Changing an antibody Fv against an iron chaperone

Our target was an iron chaperone from Lactobacillaceae, whose residues carry no prefix: MKKNIEINNYINNLEEVSDQELAKHVRKIFFDNLPDDCEEKISYQMPGYYLNGPVIYFAIAAKHVGIYPTPAGVEAAVDQGLLDGYKYSKGAIQIPKNDPQFDSLIVKIIKLRVAQKIEE

The starting Fv, with heavy (H:) and light (L:) chains each numbered sequentially, was: VH: QVQLVQSGAEVKKPGASVKVSCKASGYTFRSLYIHWVRQAPGQGLEWMGTIVAYVDLTNYAQKFQGRVSMTRDTSTSTVYMELSSLRYEDTAVYYCARQTWIFDKSKNRLHKIVMAYWGQGTLVTVSS VL: QSVLTQPASVSGSPGQSITISCTGTSSDGGVLDYVSWYQQHPGKAPKLMIYEVSNRASGVSSRFSGSKSGNTASLTISGLQAEDEADYYCFSRLTAGRRVFGGGTKLTVL

Here is the predicted structure of the unmutated complex.
């Protein structure tokens, strides 16, 4: 997957250096676990990932990272019991920045969403 | 044609383990999302858990936590269910069933189709 | 734990309509949004009839329909035929990602 300078600009515009490093970390998780033919671009003023339509997005918030895997992606994560104890809505999952399962949860959400894209 | 072919019937003693296989054909391993369901003689259907083969992610019913293990073999498009510490009440027909999703382009959404395809079942008999 | 409650049996005559209920509890919030219904004839594997509350699976007769209201999902069979005699199960997610079958309903065609 080609890196897009627009995401570099999103990261560099985060006020806290710790948030810039967190965004680079999440971006690497996305890069390592999404199909190579995904397109990385800014959408809704946040990093978005596309493969014949939306796959997943992330955004850095004050106390959490927002993961946006579409409503179907949230439903798949709920079905697997992954979101027990986390705040989520129809299309959004909130992962606290200090969550002890931060990396593994994001990887699982990505993989579930990618499995759904195969069916699309 | 999508097919799920299960391993043959087994007779086991109490305290042993059984491992039932479910081989998928007619679709890719990456779409393999399998439920395991059992049915004791004369009883209803009982959900045991799932494996999402691509993610290697399992979710077990609380009743079977600690006794069930679901695994996959990527090279053969096969998933397995192993049940340990067998008891007489574990005598049942064990089914695998595939979940899928259908994309509705007109509504721009996925529809979840739970257990669209079923294996033929595997009878496991626990007896002394 | 919450379960999906179905009547143990229902009966009807050929040509009638019957309805099989599947009731969760209010604590199961959202549990019925993905309810599916399965038909099982003796000695055979279950067959998917209805998914996502009201969608018929491929090849299923339009005599079968599904709906929900509150915490109750319903399977309705119109124009009842002898071959509809079978066991029927609902399946859905409970809270925290738990999945469960209803207890099953034996349909007898008189």
């Amino acid at each position: 997957m080609k890196k897009n300078i627009e995401i570099n600009n999103y990261i560099n515009n985060l006020e806290e250096v710790s948030d810039q490093e967190l965004a680079k970390h999440v971006r690497k998780i996305f890069f390592d676990n999404l199909p190579d033919d995904c397109e990385e671009k800014i959408s809704y003023q946040m990093p978005g990932y596309y493969l014949n339509g939306p796959v997943i997005y992330f955004a850095i918030a004050a106390k959490h990272v927002g993961i946006y895997p579409t409503p179907a992606g949230v439903e798949a994560a709920v079905d697997q019991g992954l979101l027990d104890g986390y705040k989520y809505s129809k299309g959004a999952i909130q992962i606290p920045k200090n969550d002890p399962q931060f990396d593994s949860l994001i990887v699982k959400i990505i993989k579930l969403r990618v499995a759904q894209k195969i069916e699309e | 044609q999508v097919q799920l072919v299960q391993s043959g019937a087994e007779v086991k003693k109490p305290g042993a383990s059984v491992k039932v296989s479910c081989k998928a054909s007619g679709y890719t391993f990456r779409s393999l999302y399998i439920h395991w369901v059992r049915q004791a003689p004369g009883q209803g259907l009982e959900w045991m858990g799932t494996i999402v083969a691509y993610v290697d992610l399992t979710n077990y019913a609380q009743k079977f936590q600690g006794r069930v293990s679901m695994t996959r073999d990527t090279s053969t498009s096969t998933v397995y269910m192993e049940l340990s510490s067998l008891r007489y009440e574990d005598t049942a027909v064990y089914y695998c069933a595939r979940q899928t999703w259908i994309f509705d382009k007109s509504k721009n959404r996925l529809h979840k189709i739970v257990m669209a395809y079923w294996g033929q079942g595997t009878l496991v008999t626990v007896s002394s | 734990q919450s379960v999906l409650t179905q009547p143990a049996s229902v009966s009807g005559s050929p040509g009638q309509s019957i309805t099989i209920s599947c009731t969760g509890t209010s604590s199961d919030g959202g549990v019925l949004d993905y309810v599916s219904w399965y038909q099982q004839h003796p000695g055979k594997a279950p067959k998917l009839m209805i998914y996502e509350v009201s969608n018929r699976a491929s090849g299923v007769s339009s005599r079968f329909s599904g709906s929900k209201s509150g915490n109750t999902a319903s399977l309705t069979i119109s124009g009842l035929q002898a071959e509809d005699e079978a066991d029927y199960y609902c399946f859905s997610r409970l809270t925290a990602g738990r999945r469960v079958f209803g207890g099953g309903t034996k349909l007898t065609v008189l």

Every structure and binding effect you will meet here was computed, and none was measured.

Trial 1. When the binder underwent H:H111L, L:G29P and L:A96P, its complex with the target was predicted to form far less readily. None of the original residues had a steady target contact, and the variant could not be placed reliably. Proline restricts the backbone, so a loop may have been distorted, but we could not single out a change.

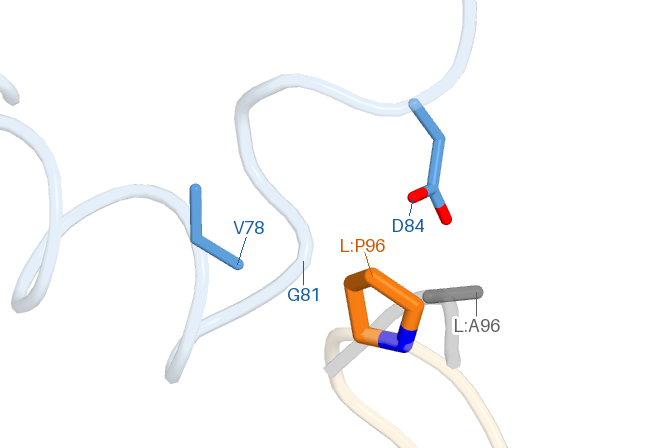
L:A96P near target Val78, Gly81 and Asp84, with the old side chain gray, the new one orange and target residues blue. Each close-up shows one of several predicted models, with close polar atoms joined by dashes; the text counts only contacts that most of the models share.

Trial 2. Variant H:Y33V, H:F103I, L:R93G behaved in the model as a severely compromised binder. H:Tyr33 had hydrogen-bonded to Gln80, H:Phe103 had rested against Glu120, and L:Arg93 had touched Val78 and formed salt bridges with Glu75 and Asp79. No trustworthy binding position emerged. Losing the arginine's charge was a plausible cause, though all three side chains shrank together.

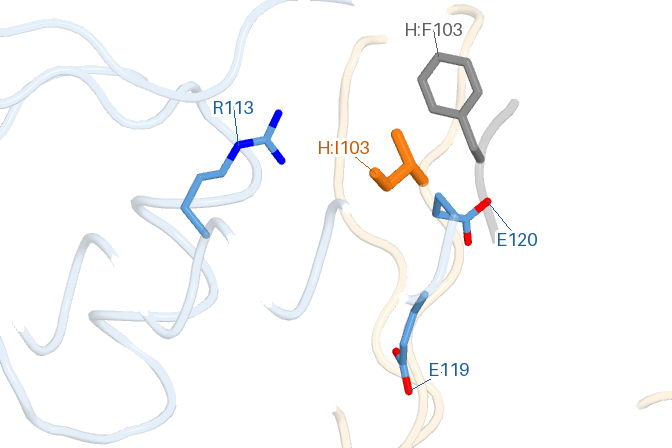
H:F103I beside target Arg113, Glu119 and Glu120.

Trial 3. For H:L57A, the predicted effect on binding was strongly unfavorable. H:Leu57, in CDR-H2, had nestled among Gln80, Leu82, Lys108 and Leu112, and with alanine the binder's placement became uncertain. A methyl group was probably too short to cover that partly hydrophobic patch.

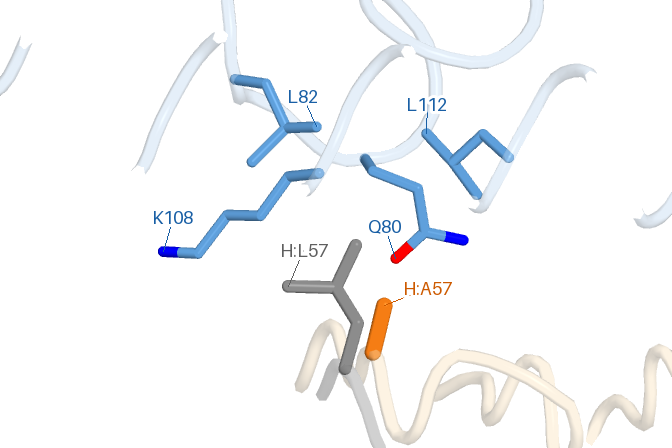
H:L57A among target Gln80, Leu82, Lys108 and Leu112.

Trial 4. With H:T28N, the complex was expected to form about as readily as before. This CDR-H1 position went from having no steady partner to touching Ile118, and L:Arg99 gained a salt bridge with Asp79. The added contacts brought no clear benefit, so the starting design remained the running best.

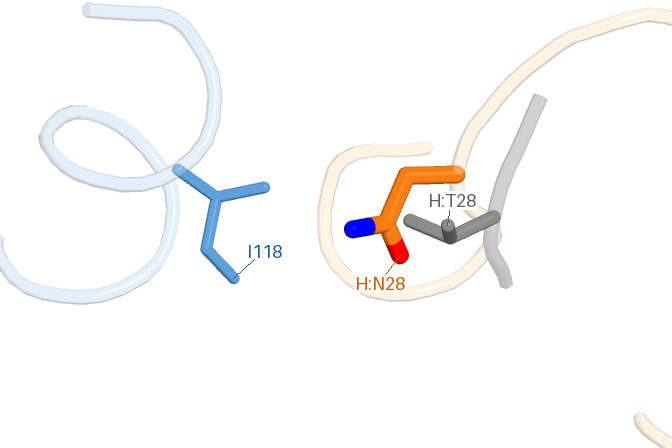
H:T28N beside target Ile118.

Trial 5. Variant H:T28N, H:W101Y, H:F103R behaved as an improved binder in the prediction and became the running best. H:Asn28 again reached Ile118. In CDR-H3, H:Tyr101 kept the tryptophan's contacts with Gln116 and Glu119 but lost Ala76, while H:Thr100 lost its hydrogen bond to Glu119. H:Arg103 added a salt bridge to Glu120, despite lying near the positive Arg113 and Lys117. Since H:T28N alone had been neutral, the gain probably involved the CDR-H3 changes.

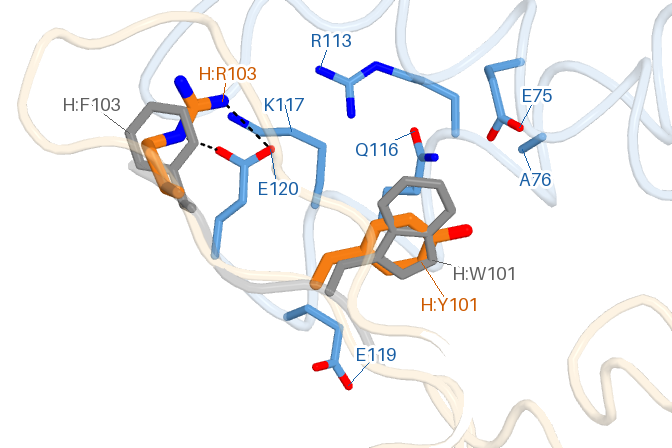
H:W101Y and H:F103R with target Ala76, Arg113, Gln116, Lys117, Glu119 and Glu120.

Trial 6. L:A96P on its own was computed to be highly favorable, and we carried it forward. The alanine in CDR-L3 had lacked a steady contact, whereas proline leaned against Val78. Next door, L:Gly97 gained a backbone-to-backbone hydrogen bond with Val78, and L:Arg99 formed a salt bridge with Asp79. The ring may have held the loop in a shape suited to this helix. That suggested the loss in trial 1 came from the accompanying changes or the different background.

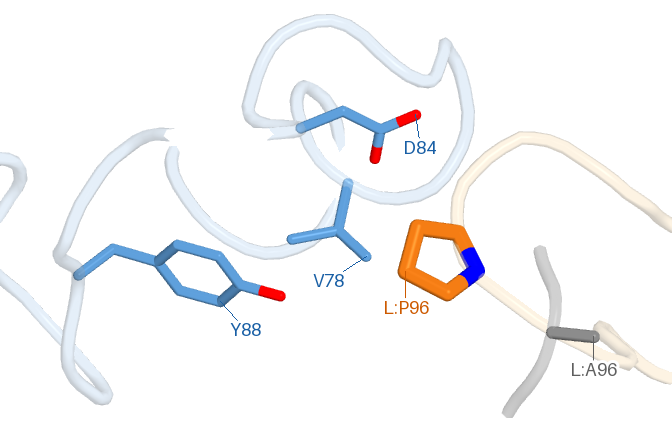
L:A96P with target Val78, Asp84 and Tyr88, the old binder overlaid on the new pose.

Trial 7. Once the binder underwent H:R103L, H:K112V and L:P96A, it was predicted to form the complex far less readily than the running best. H:Leu103 only grazed Glu120, where arginine had made a salt bridge. H:Val112 had no steady contact, where lysine had paired with Glu75 and Asp79. L:Ala96 exchanged the Val78 contact for a backbone hydrogen bond to Asp84. Undoing trial 6 probably cost something, and uncharged side chains seemed a poor match for these acids.

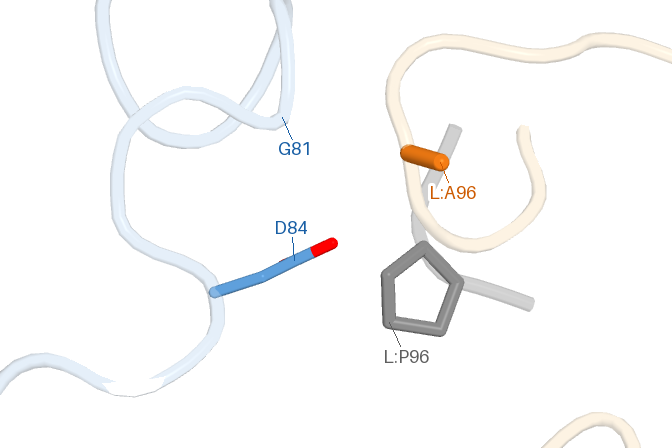
L:P96A with target Gly81 and Asp84, the old binder overlaid on the new pose.

Trial 8. Variant H:Y54L, H:Y101I, L:G97M was modelled as a compromised binder. H:Leu54 kept the tyrosine's contacts with Lys111, Val114 and Ala115 but missed Ile118. H:Ile101 still met Gln116 and Glu119, adding a backbone hydrogen bond to the latter. L:Met97 lost the glycine's bond with Val78. Shorter reach at H:54 or an altered CDR-L3 backbone could each have contributed.

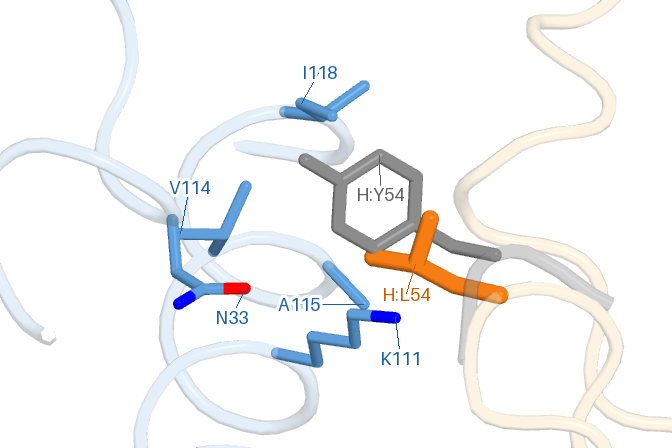
H:Y54L beside target Lys111, Val114, Ala115 and Ile118.

Trial 9. H:Y101D had a strongly unfavorable predicted effect. Tyrosine had lain against Gln116 and Glu119, but aspartate merely brushed Glu119, and H:Leu110 lost Gln116 and Glu120 too. New hydrogen bonds from H:Asn59 to Gln80 did not compensate. We could infer that a short, negative side chain both covered too little surface and was repelled by the glutamates.

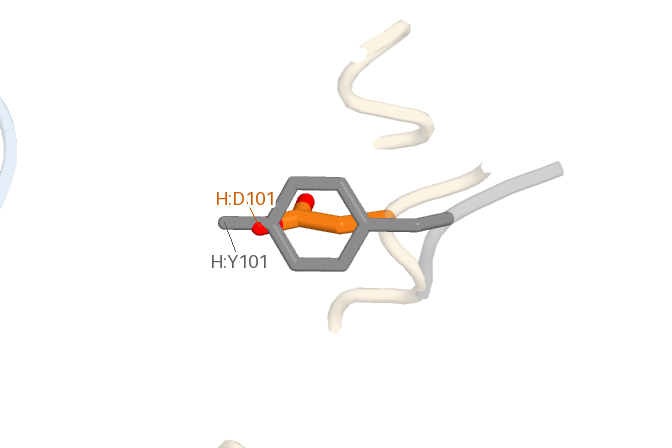
H:Y101D with the old binder overlaid on the new pose and no target residue close enough to draw.

Trial 10. After H:L57T, the complex was expected to form much less readily. Threonine kept the leucine's contact with Gln80 but lost Leu82 and Leu112, and hydrogen bonds gained by H:Thr50 and H:Asn59 did not make up for it. Together with trial 3, this suggested that the site needed a hydrophobic side chain long enough to reach the target's leucines.

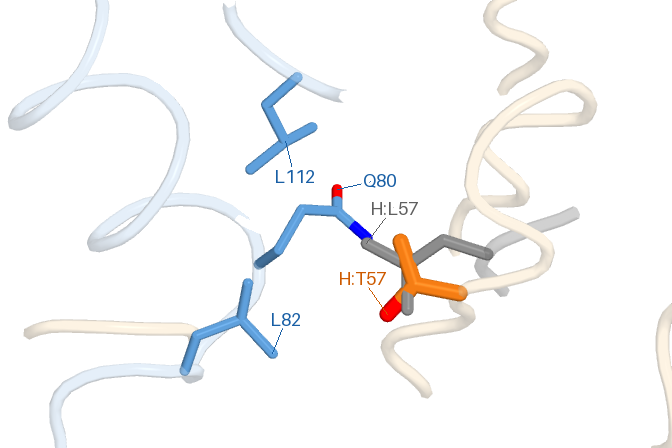
H:L57T beside target Gln80, Leu82 and Leu112.

Trial 11. Variant H:N28M, H:Y33F, L:R99F came out as an improved binder in the model and became the running best. Neither residue at H:28 held a steady contact in this comparison. H:Phe33 gave up the hydroxyl's bond to Gln80 and settled against Leu112, Ala115 and Glu119, while H:Thr50 bonded to Gln80 and H:Ser31 reached Ala115. L:Phe99 still touched Asp79, without the arginine's salt bridge or hydrogen bond. Better nonpolar contact in CDR-H1 may have outweighed those losses, but no change was tested alone.

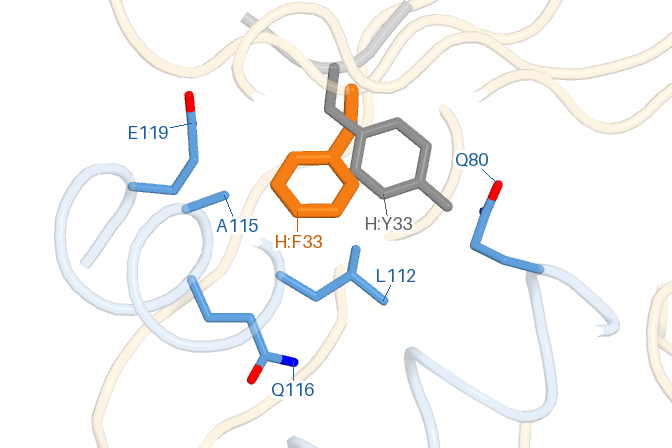
H:Y33F among target Gln80, Leu112, Ala115, Gln116 and Glu119.

Trial 12. H:K107T had essentially no effect on predicted binding, and we did not keep it. Neither lysine nor threonine at this CDR-H3 position engaged the target steadily, although H:Tyr101 gained a hydrogen bond to Gln116. This positive charge, with no acidic partner on the target, appeared dispensable.

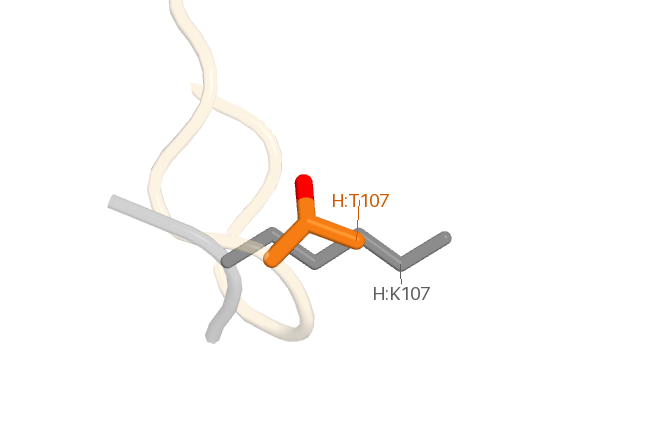
H:K107T, with no target residue close enough to draw.

Trial 13. When the binder underwent H:V55I, L:P96I and L:G97F, the complex was computed to form far less readily. H:Val55 had contacted Lys111 and Leu112, and L:Pro96 and L:Gly97 had held Val78. The variant had no dependable placement, so its contacts were unknown. Bulky replacements may have disrupted the proline-glycine turn, though crowding at H:55 was also possible.

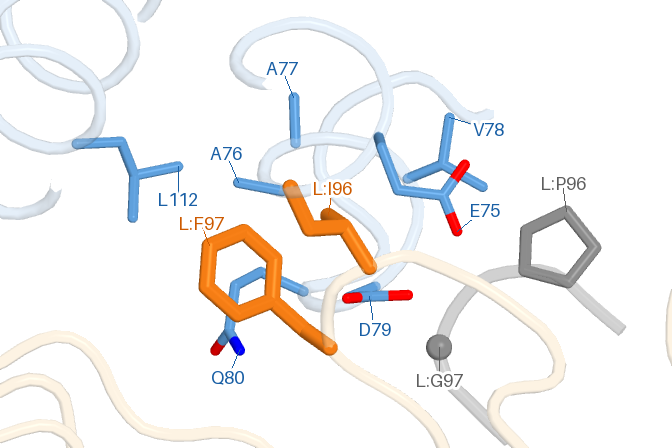
L:P96I and L:G97F near target Glu75, Val78, Asp79 and Gln80, the variant overlaid on the earlier design's pose.

Trial 14. Variant H:F33N, H:R98L, L:F99L behaved in the prediction as a badly compromised binder. H:Asn33 lost the ring's contacts with Leu112, Ala115 and Glu119 and only skimmed Gln80. H:Leu98 lost the arginine's salt bridge with Glu119, and L:Leu99 hardly reached Asp79. The binder shifted, and H:Ser31 came away from Ala115 and Ile118. Removing both aromatic bulk and a charge pair probably loosened its seating.

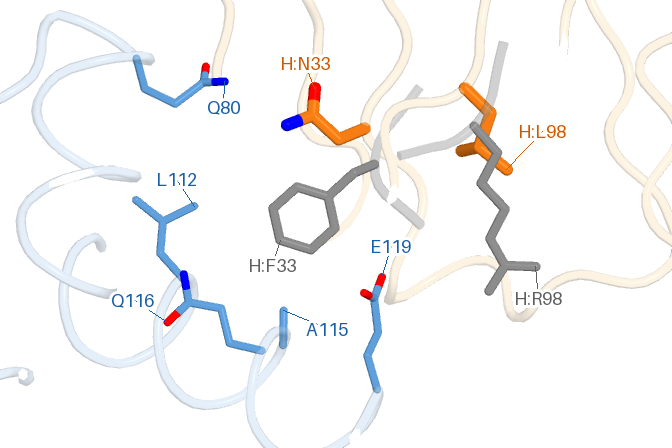
H:F33N and H:R98L with target Gln80, Leu112, Ala115, Gln116 and Glu119.

Trial 15. For H:T100V, the computed effect was about neutral, and the running best stood. Threonine and valine are similar in shape, and each made only glancing contact with Glu119. The hydroxyl's hydrogen bond had already gone in trial 5, so there was presumably little to lose.

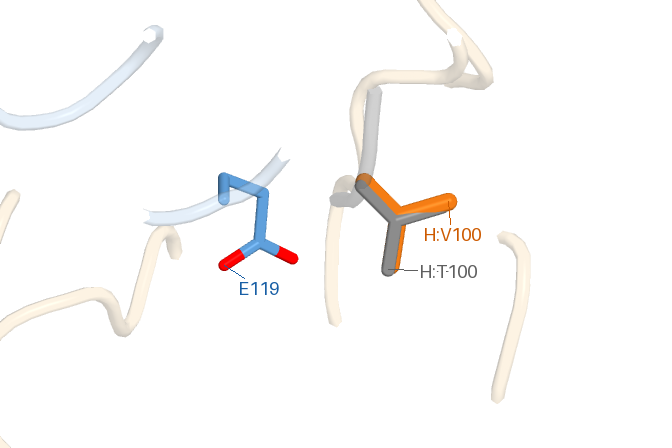
H:T100V beside target Glu119.

Trial 16. With H:S31A, H:R98K and L:G97W, the complex was predicted to form less readily. H:Ala31 still touched Ala115, Ile118 and Glu119 but lacked the serine's hydrogen bond to the Ala115 backbone. H:Lys98 preserved the salt bridge with Glu119. L:Trp97 reached Gly81 and Asp84, but both it and L:Pro96 lost their hold on Val78. These lost contacts offered a likely explanation, without identifying one responsible change.

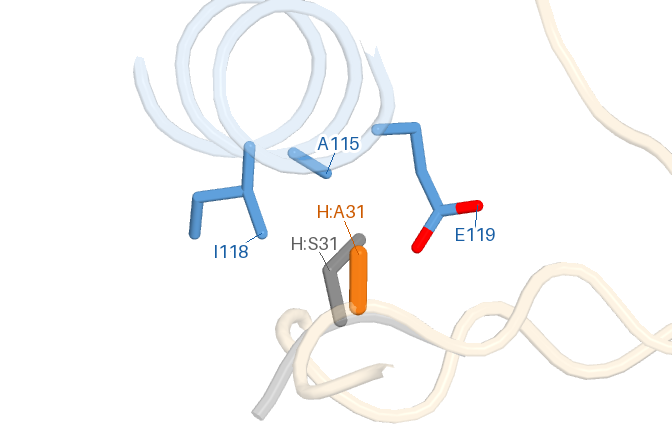
H:S31A beside target Ala115, Ile118 and Glu119.

The best design overall came from trial 11. It carried H:T28M, H:Y33F, H:W101Y, H:F103R, L:A96P and L:R99F, and was predicted to bind far better than the start, with a confidently modelled interface.

Its sequence was: VH: QVQLVQSGAEVKKPGASVKVSCKASGYMFRSLFIHWVRQAPGQGLEWMGTIVAYVDLTNYAQKFQGRVSMTRDTSTSTVYMELSSLRYEDTAVYYCARQTYIRDKSKNRLHKIVMAYWGQGTLVTVSS VL: QSVLTQPASVSGSPGQSITISCTGTSSDGGVLDYVSWYQQHPGKAPKLMIYEVSNRASGVSSRFSGSKSGNTASLTISGLQAEDEADYYCFSRLTPGRFVFGGGTKLTVL

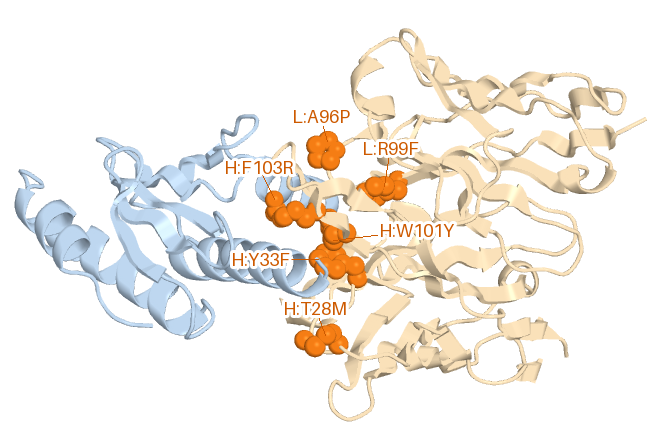
The whole final complex, with the target pale blue, the binder pale orange and side chains that differ from the start as orange spheres.

So what did this target want? The predictions favored nonpolar cover for its helical surface: leucine at H:57 against Leu82 and Leu112, and a bulky residue such as tyrosine at H:101 against Gln116 and Glu119. They also favored proline at L:96 against Val78. These preferences rested on single changes.

Combined changes gave less certain support to aromatic rings at H:33 and H:54, along the helix from Lys111 to Glu119, and to glycine at L:97, whose backbone bonded to Val78. They also pointed to positive partners for the target's acids: L:Arg93 and H:Lys112 for Glu75 and Asp79, H:Arg98 for Glu119, and H:Arg103 for Glu120.

The predictions argued against shortening H:57 or putting aspartate at H:101 and, more tentatively, against enlarging L:97 or removing those positive charges. H:28, H:100 and H:107 tolerated the single changes we saw.